Q: What surface of the target does this minibinder cover?

A: The target is the DNA repair protein MmcB-related protein from Acuticoccus. The binder lies across largely nonpolar strands, bordered by loops and helices that carry acidic side chains. The structures here are computed rather than measured, so read every effect on binding as a prediction too.

Q: Here is the target sequence: MPLLSVFDVAPMVDGRQSPSAIKVRRGAARLLRDLGFAVVPELTLADGRRADLVGIGVDGEVVIVEIKSSLADYRADDKWPSYKRACDRFFFASLPEVGDIFPADEGLIMTDGFDAALVREAVPQRLTATVRRAIHLRVAQTAARRLHELEDPQPQITVAV

And here is the starting binder, our first incumbent, meaning the best design so far: MEALRRAARQYGHSMEEIAEPFPSREAFERTVREIVESESDPLRAFLRLMRAAGKEARRRARQ

This is the structural model for those sequences.
């Protein structure tokens, strides 16, 4: 039986995500991997908030991708600017049909869940070494814990017949 | 083509910019033709073209 992808099961923690959001997360994560980033979904940051996708480059660069599946989703979120303080580059990710509703100077990933592309580059904002190290440690601990859960999931207790 | 060019411009790209990482104008034009023949939605065609351009740029960077 194949292992479930962490990108498919991560929403179990806090509630349901829309089918559109699941597609966007999958496509954005695949793009980040193609670009050479290691990706962790739903990373809890020091302030308790959860970033949709966090990518770590081979050089330690931290990217955050926030998924917006609709205009209403974007309008309801007044917290996304704070994620920029936790990453070197910040991107929104959305479906093609959402259109370009995002600030013109923020990065943008477009995906339909199958294909994905960077359609606008992010303006870099360098983290301090101290903040970057803290995020790297948090990613490492989160990823290691989740890998263990995938390799050794809780056993299912079979009731005797 | 014209709807694809308009979609690209909507996101701040010219077709000349998108073509830059391709090995030749002919390779770019072949890719555009294949995408347009298989995808009727201009935004999805733009997505596919930007994906193809990104792959070409990465291929060039490894040479």
């Amino acid at each position: 039986m194949p292992l479930l992808s962490v990108f498919d099961v991560a929403p179990m923690v806090d509630g349901r995500q829309s089918p559109s959001a699941i597609k966007v997360r999958r496509g954005a994560a695949r793009l980040l991997r193609d670009l050479g980033f290691a990706v962790v979904p739903e990373l809890t940051l020091a302030d308790g908030r959860r970033a949709d996708l966090v990518g770590i480059g081979v050089d330690g660069e931290v990217v955050i991708v926030e998924i917006k599946s609709s205009l209403a989703d974007y309008r309801a979120d007044d917290k996304w600017p704070s994620y920029k303080r936790a990453c070197d580059r910040f991107f929104f990710a959305s479906l093609p049909e959402v259109g370009d509703i995002f600030p013109a100077d923020e990065g943008l990933i477009m995906t339909d869940g199958f294909d994905a592309a960077l359609v606008r580059e992010a303006v870099p904002q360098r983290l301090t070494a101290t903040v970057r190290r803290a995020i790297h440690l948090r990613v490492a601990q989160t990823a290691a814990r989740r890998l263990h859960e995938l390799e050794d999931p809780q056993p299912q207790i079979t009731v005797a017949v | 083509m014209e709807a694809l060019r308009r979609a690209a411009r909507q996101y701040g790209h010219s077709m000349e910019e998108i073509a830059e990482p391709f090995p030749s104008r002919e390779a770019f034009e072949r890719t555009v033709r294949e995408i347009v023949e298989s995808e009727s939605d201009p935004l999805r065609a733009f997505l596919r073209l930007m994906r193809a351009a990104g792959k070409e740029a990465r291929r060039r960077a490894r040479q």

Tyr11, in the binder's first helix, rests against the target's Asp100, Leu108, Met110 and Val119. Is the variant with tryptophan in place of Tyr11 predicted to be the better binder?

A: No, it is predicted to be worse. Tryptophan keeps those neighbours, reaches the target's Ser94, Leu95, Pro96 and Gly99, and hydrogen-bonds to the Pro96 backbone. The added contacts don't explain the loss, though the larger ring may unsettle nearby packing: binder Phe46 leaves target Val119.

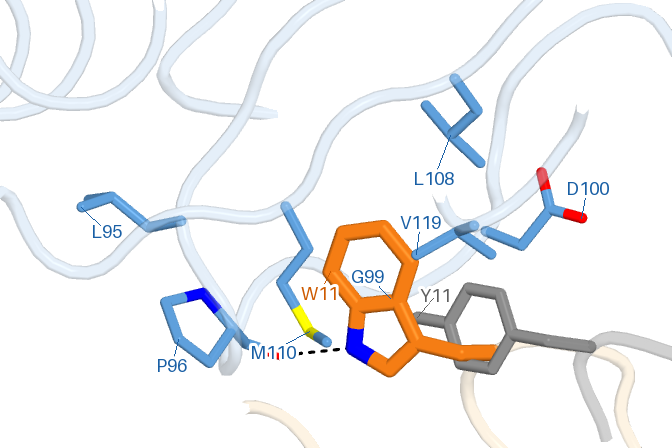
Tryptophan (orange) in place of Tyr11 (gray), with target residues in blue, including Pro96, Asp100 and Met110. Dashes in these pictures mark polar contacts in a single prediction; the text counts only contacts that most of the models share.

Q: The binder's His13, in a loop, hydrogen-bonds to the backbone of target Val119. With leucine in place of His13, is binding expected to be tighter than the incumbent's?

A: No, predicted binding is weaker. Leucine only grazes Val119, and its side chain cannot form the hydrogen bond, which probably accounts for the cost.

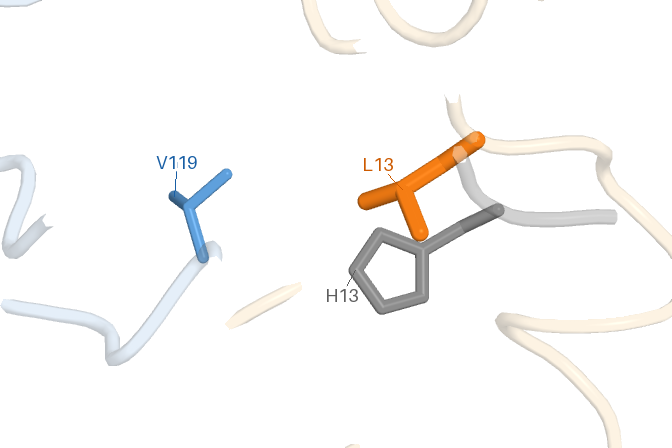
Leucine in place of His13, beside target Val119.

Q: So if I put phenylalanine in place of His13, at that same backbone contact, does modelled binding go down?

A: Yes, it drops in the prediction. The ring lies against target Val119, but nonpolar contact seems a poor substitute for histidine's hydrogen bond.

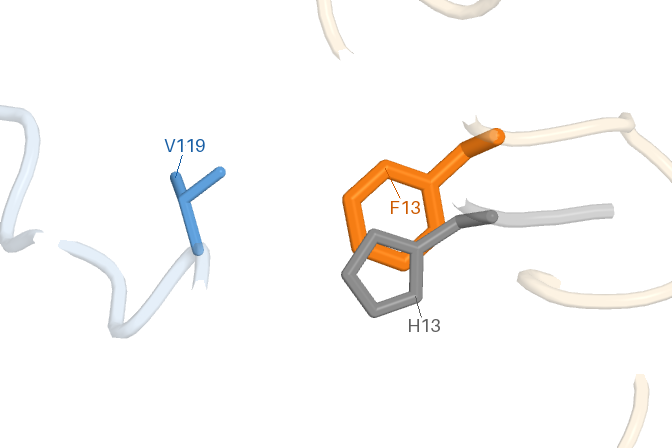
Phenylalanine in place of His13, beside target Val119.

Q: Arg48, in the binder's fourth helix, only brushes target Asp115. Should asparagine in place of Arg48 give the target a stronger predicted partner?

A: No, a weaker one is predicted. Asparagine makes equally faint contact with Asp115, so the contacts don't explain it. Losing a positive charge near an acidic surface may matter.

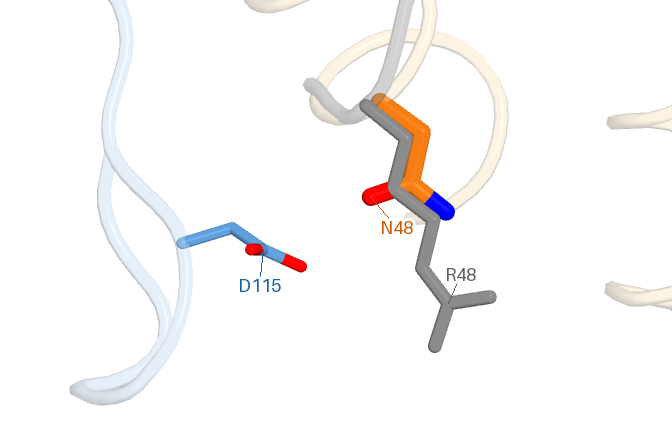
Asparagine in place of Arg48, near target Asp115.

Q: I'm considering ordering the variant with phenylalanine in place of Tyr11, whose ring lies against target Leu108 and Met110, among others. Is it expected to bind better or worse?

A: Neither; it is predicted to be about the same, so the incumbent stays. Phenylalanine keeps tyrosine's neighbours and adds target Gly99. In this design, the ring appears to matter more than the hydroxyl.

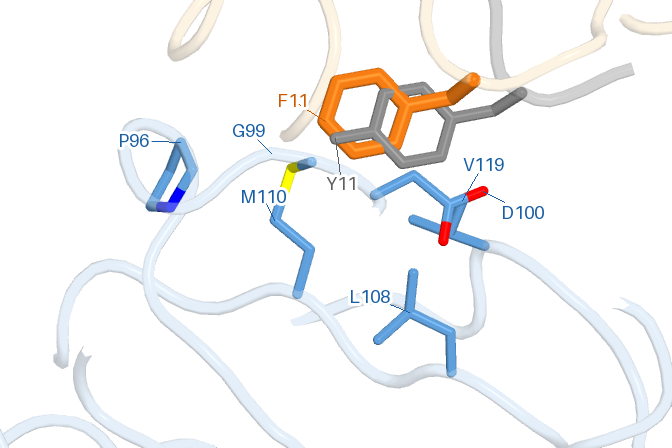
Phenylalanine in place of Tyr11, with target Gly99, Asp100, Leu108 and Met110.

Q: Phe46, in the binder's fourth helix, sits against target Met110 and Val119. Is isoleucine in place of Phe46 likely to harm binding?

A: Yes, the predicted harm is large. The variant cannot be placed reliably on the target, so its contacts are unknown. A shorter, branched side chain may fail to cover the nonpolar patch beneath the ring.

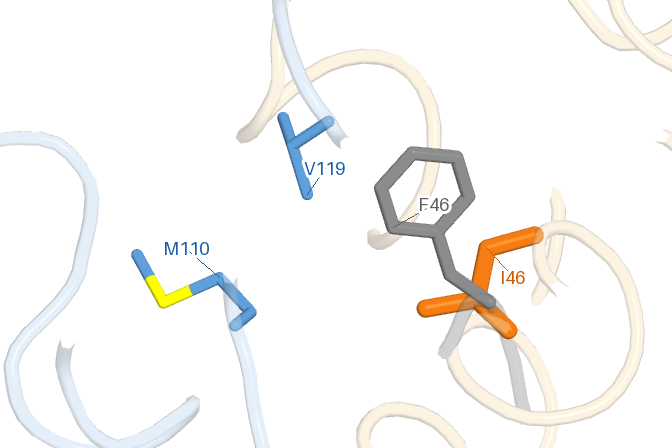
Isoleucine in place of Phe46, with target Met110 and Val119.

Q: Next door, binder Leu47 touches the target's Met110, Thr111, Asp112, Asp115, Ala116 and Ala117. Is valine in place of Leu47 predicted to make a better binder?

A: No, it is predicted to be far worse. Valine meets target Pro96, Met110, Asp115 and Ala116 but loses the rest, while binder Phe46 comes away from Met110. Valine is probably too short here, and its branching near the backbone suits a helix less well.

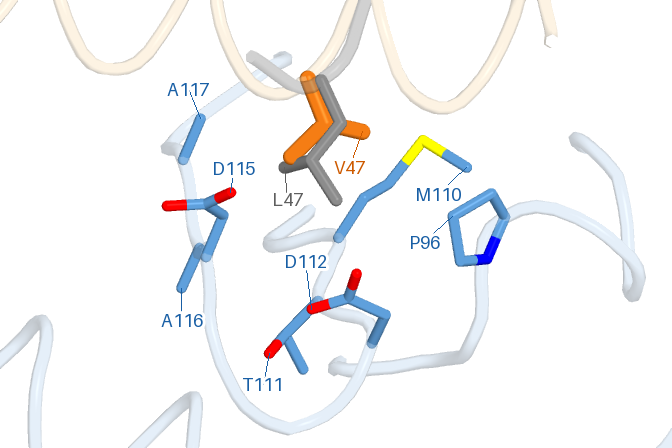
Valine in place of Leu47, with target Met110, Thr111, Asp112 and Ala117.

Q: On the same helix, binder Arg44 forms a salt bridge with target Asp112. Does tyrosine in place of Arg44 give tighter computed binding than the incumbent?

A: Yes, it is predicted to bind more tightly, and this variant becomes the incumbent. Tyrosine lies against the target's Pro96, Glu97 and Asp112 and hydrogen-bonds to Glu97. Meanwhile, binder Arg48 takes over the salt bridge to Asp112. The likely gain is that the ring covers more surface while a neighbour preserves the charge pairing.

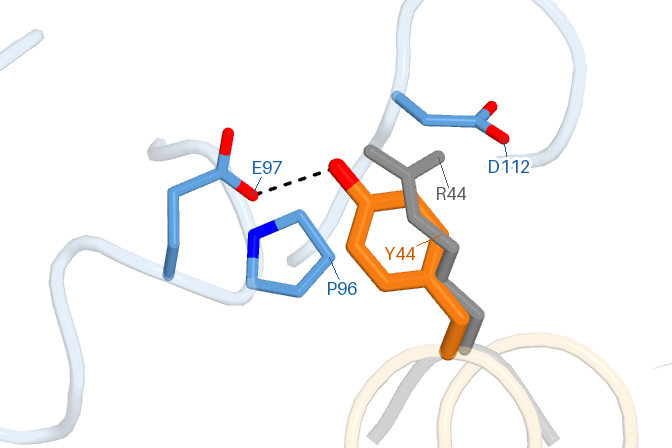
Tyrosine in place of Arg44, with target Pro96, Glu97 and Asp112.

Q: With Tyr44 carried forward, binder Leu47 keeps its earlier neighbours except target Ala117. If I now introduce valine in place of Leu47, does predicted binding go down?

A: Yes, it drops steeply in the prediction. Valine loses target Thr111 and Asp112, and binder Arg48 loses its salt bridge. A new one between binder Arg51 and target Asp34 apparently cannot make up for valine's shorter reach.

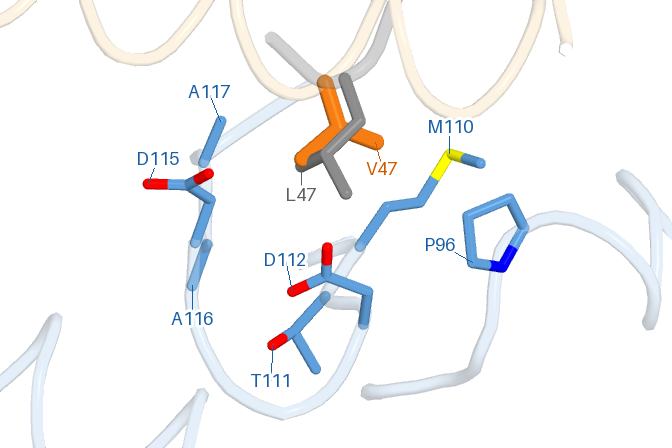
Valine in place of Leu47, with target Met110, Asp112, Asp115 and Ala116.

Q: Arg51, also in the binder's fourth helix, leans on target Asp115 and forms a salt bridge with it. Is aspartate in place of Arg51 expected to give the target a stronger partner?

A: No, a far weaker one is predicted, with no dependable bound arrangement. A negative charge facing Asp115 would plausibly be repelled.

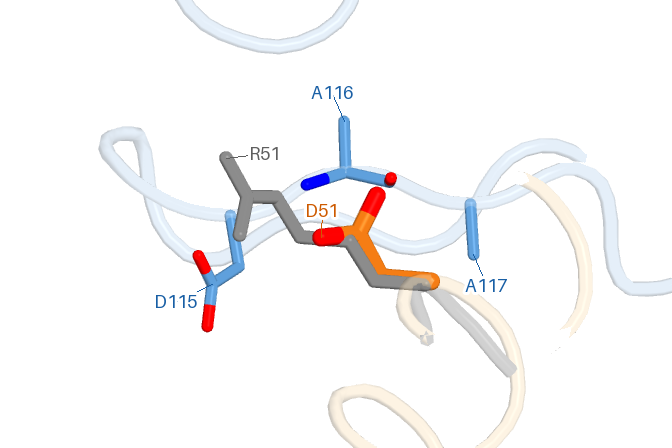
Aspartate in place of Arg51, laid onto the earlier design's pose, near target Asp115, Ala116 and Ala117.

Q: In the incumbent, binder Tyr11 touches target Asp100, Leu108 and Met110 and now hydrogen-bonds to the Asp100 backbone. If I order leucine in place of Tyr11, should I expect better or worse binding?

A: Worse; predicted binding drops. Leucine still meets Asp100 and Met110 but gives up Leu108 and the hydrogen bond. It probably fills this site less completely than a flat six-membered ring.

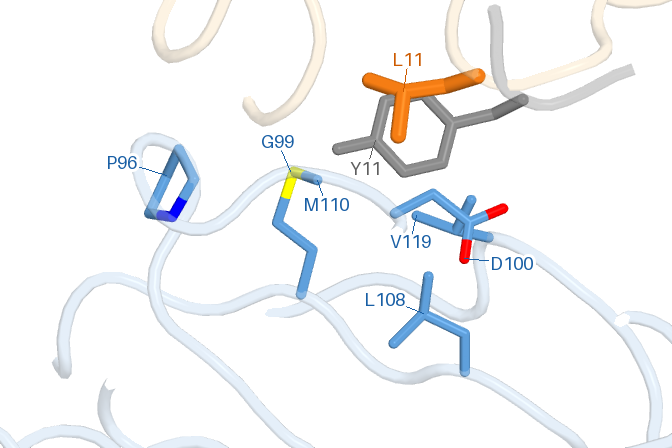
Leucine in place of Tyr11, with target Asp100, Leu108 and Met110.

Q: Is glutamate in place of Tyr11, among those same target neighbours, likely to be harmful?

A: Yes, it is predicted to be very harmful. The ring's contacts disappear, and the new carboxylate sits close to target Asp100. Repulsion probably compounds the lost packing.

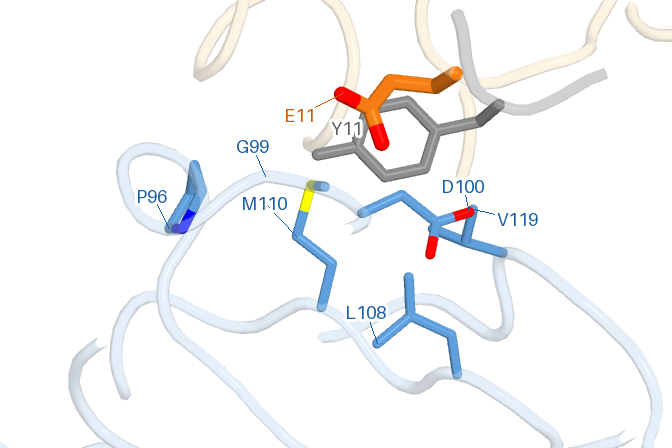
Glutamate in place of Tyr11, with target Asp100, Leu108 and Met110.

Q: Back at the binder's salt bridge to target Asp115, is the variant with glutamate in place of Arg51 predicted to be the better binder?

A: No, it is predicted to be much worse, and its position on the target is uncertain. Glutamate is longer than aspartate yet also fares badly, which suggests that their shared charge is the trouble.

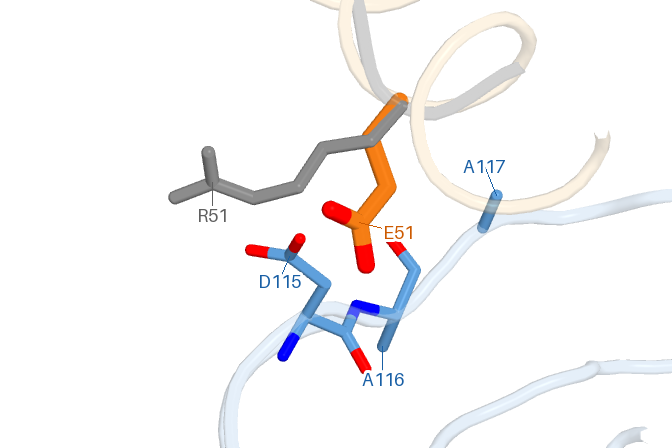
Glutamate in place of Arg51, laid onto the earlier design's pose, near target Asp115, Ala116 and Ala117.

Q: Leu43, in the binder's fourth helix, touches target Pro96. With methionine in place of Leu43, is modelled binding tighter?

A: No, predicted binding is essentially unchanged, and leucine stays. Methionine touches the same proline, so either nonpolar side chain seems adequate.

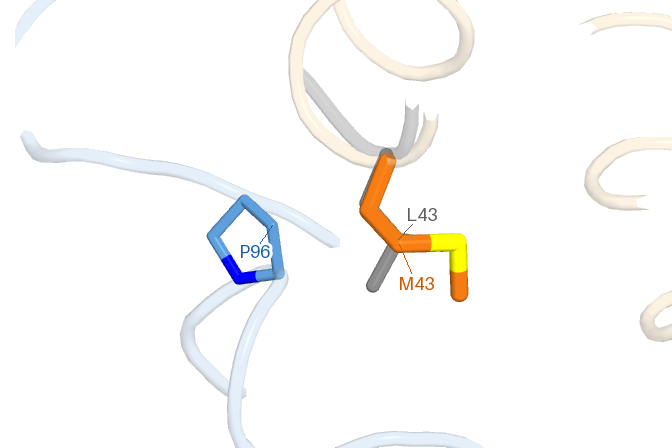
Methionine in place of Leu43, beside target Pro96.

Q: If I introduce alanine in place of Tyr11, which sits against target Asp100, Leu108 and Met110, does computed binding go down?

A: Yes, the predicted drop is large. Alanine makes only glancing contact with target Asp100 and Val119. Its methyl group presumably leaves most of the ring's space empty.

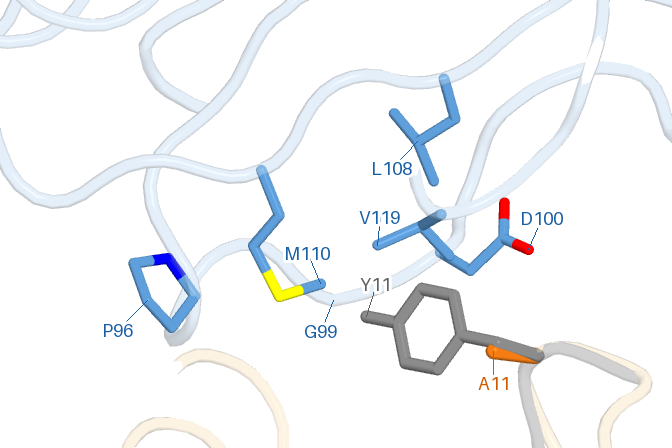
Alanine in place of Tyr11, with target Asp100, Leu108, Met110 and Val119.

Q: Binder Arg51 still pairs with target Asp115. Could you tell me whether isoleucine in place of Arg51 gives the target a stronger predicted partner?

A: Yes, a stronger partner is predicted, and this variant, which keeps Tyr44, becomes the incumbent. Isoleucine nestles against target Asp115 and Ala116, which binder Leu47 releases, and binder Lys55 now forms a salt bridge with Asp115. Position 51 apparently needs no positive charge when it packs well and a neighbour pairs with the aspartate.

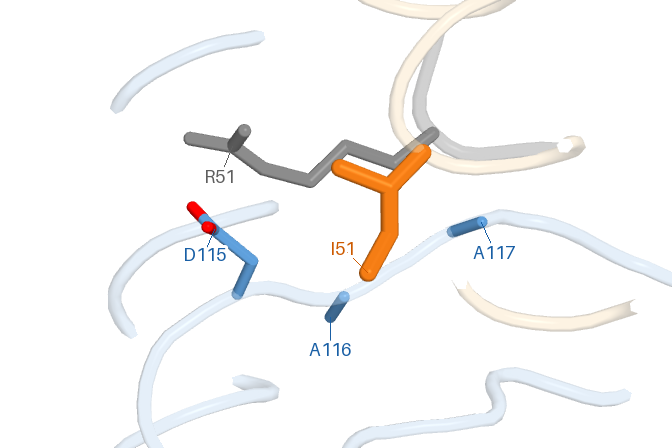
Isoleucine in place of Arg51, with target Asp115, Ala116 and Ala117.

Q: Farther along that helix, binder Arg58 now rests against target Asp34. Before I order isoleucine in place of Arg58, is it expected to bind better or worse than the incumbent?

A: Worse; computed binding falls. Isoleucine still touches Asp34, but the binder shifts, and its Tyr11 loses target Leu108 and Met110 and exchanges its hydrogen bond to the Asp100 backbone for one to the side chain. Arginine's length or charge may help keep the binder aligned.

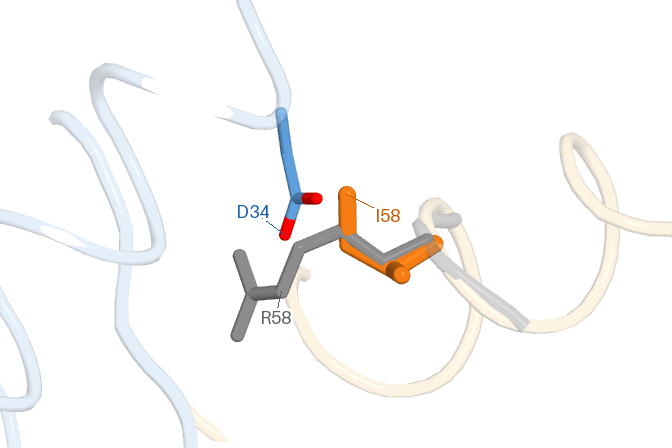
Isoleucine in place of Arg58, with the old binder laid onto the new pose, beside target Asp34.

Q: The incumbent's Tyr11 still touches target Leu108 and Met110 and hydrogen-bonds to the Asp100 backbone. In this background, is tryptophan in place of Tyr11 likely to harm binding?

A: Yes, it is predicted to be harmful. Tryptophan adds contact with target Gly99 and Val119 but lacks the hydrogen bond. Binder Tyr44 also stops packing against target Glu97, and binder Met50 leaves Val119. As before, the bigger ring may gain contacts at its neighbours' expense.

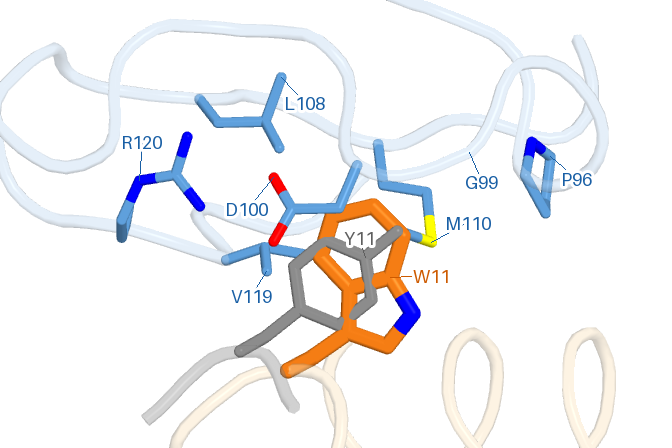
Tryptophan in place of Tyr11, with target Gly99, Asp100, Met110 and Val119.

Q: Which design comes out best overall?

A: The one with tyrosine in place of Arg44 and isoleucine in place of Arg51. It is predicted to bind far better than the starting binder, and its interface is modelled with confidence.

Its sequence is: MEALRRAARQYGHSMEEIAEPFPSREAFERTVREIVESESDPLYAFLRLMIAAGKEARRRARQ

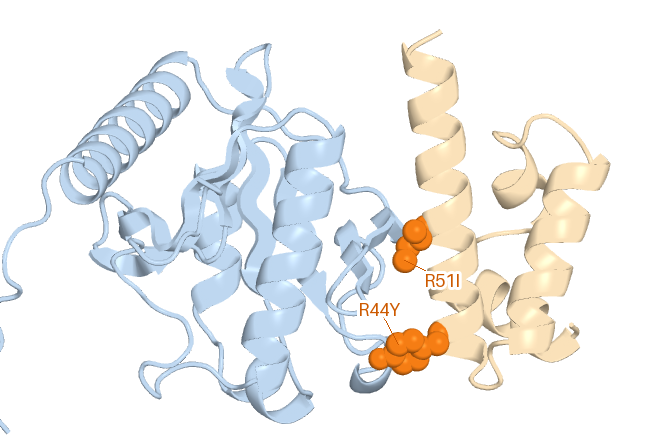
The whole final complex, with the target pale blue, the binder pale orange and the side chains that differ from the start as orange spheres.

Q: So what does this target want from a binder?

A: The predictions favor well-fitted nonpolar side chains over the target's Leu108, Met110 and Val119, supplied by the binder's Tyr11, Phe46, Leu47 and Met50, though Met50 is never varied. Binder position 11 does best with tyrosine or, in the starting design at least, phenylalanine. Position 13 favors histidine, probably for its hydrogen bond to the target's backbone, while position 43 accepts leucine or methionine.

Around the acidic rim, the predictions favor tyrosine at binder position 44, reaching target Pro96 and Glu97, and isoleucine at 51, with binder Lys55 pairing with target Asp115. They also favor keeping the binder's Arg48 and Arg58. They argue against acidic side chains at 11 or 51, shorter branched ones at 46 or 47, and purely nonpolar ones at 13. At 11, they disfavor alanine and leucine, and also tryptophan, despite its wider reach across the target.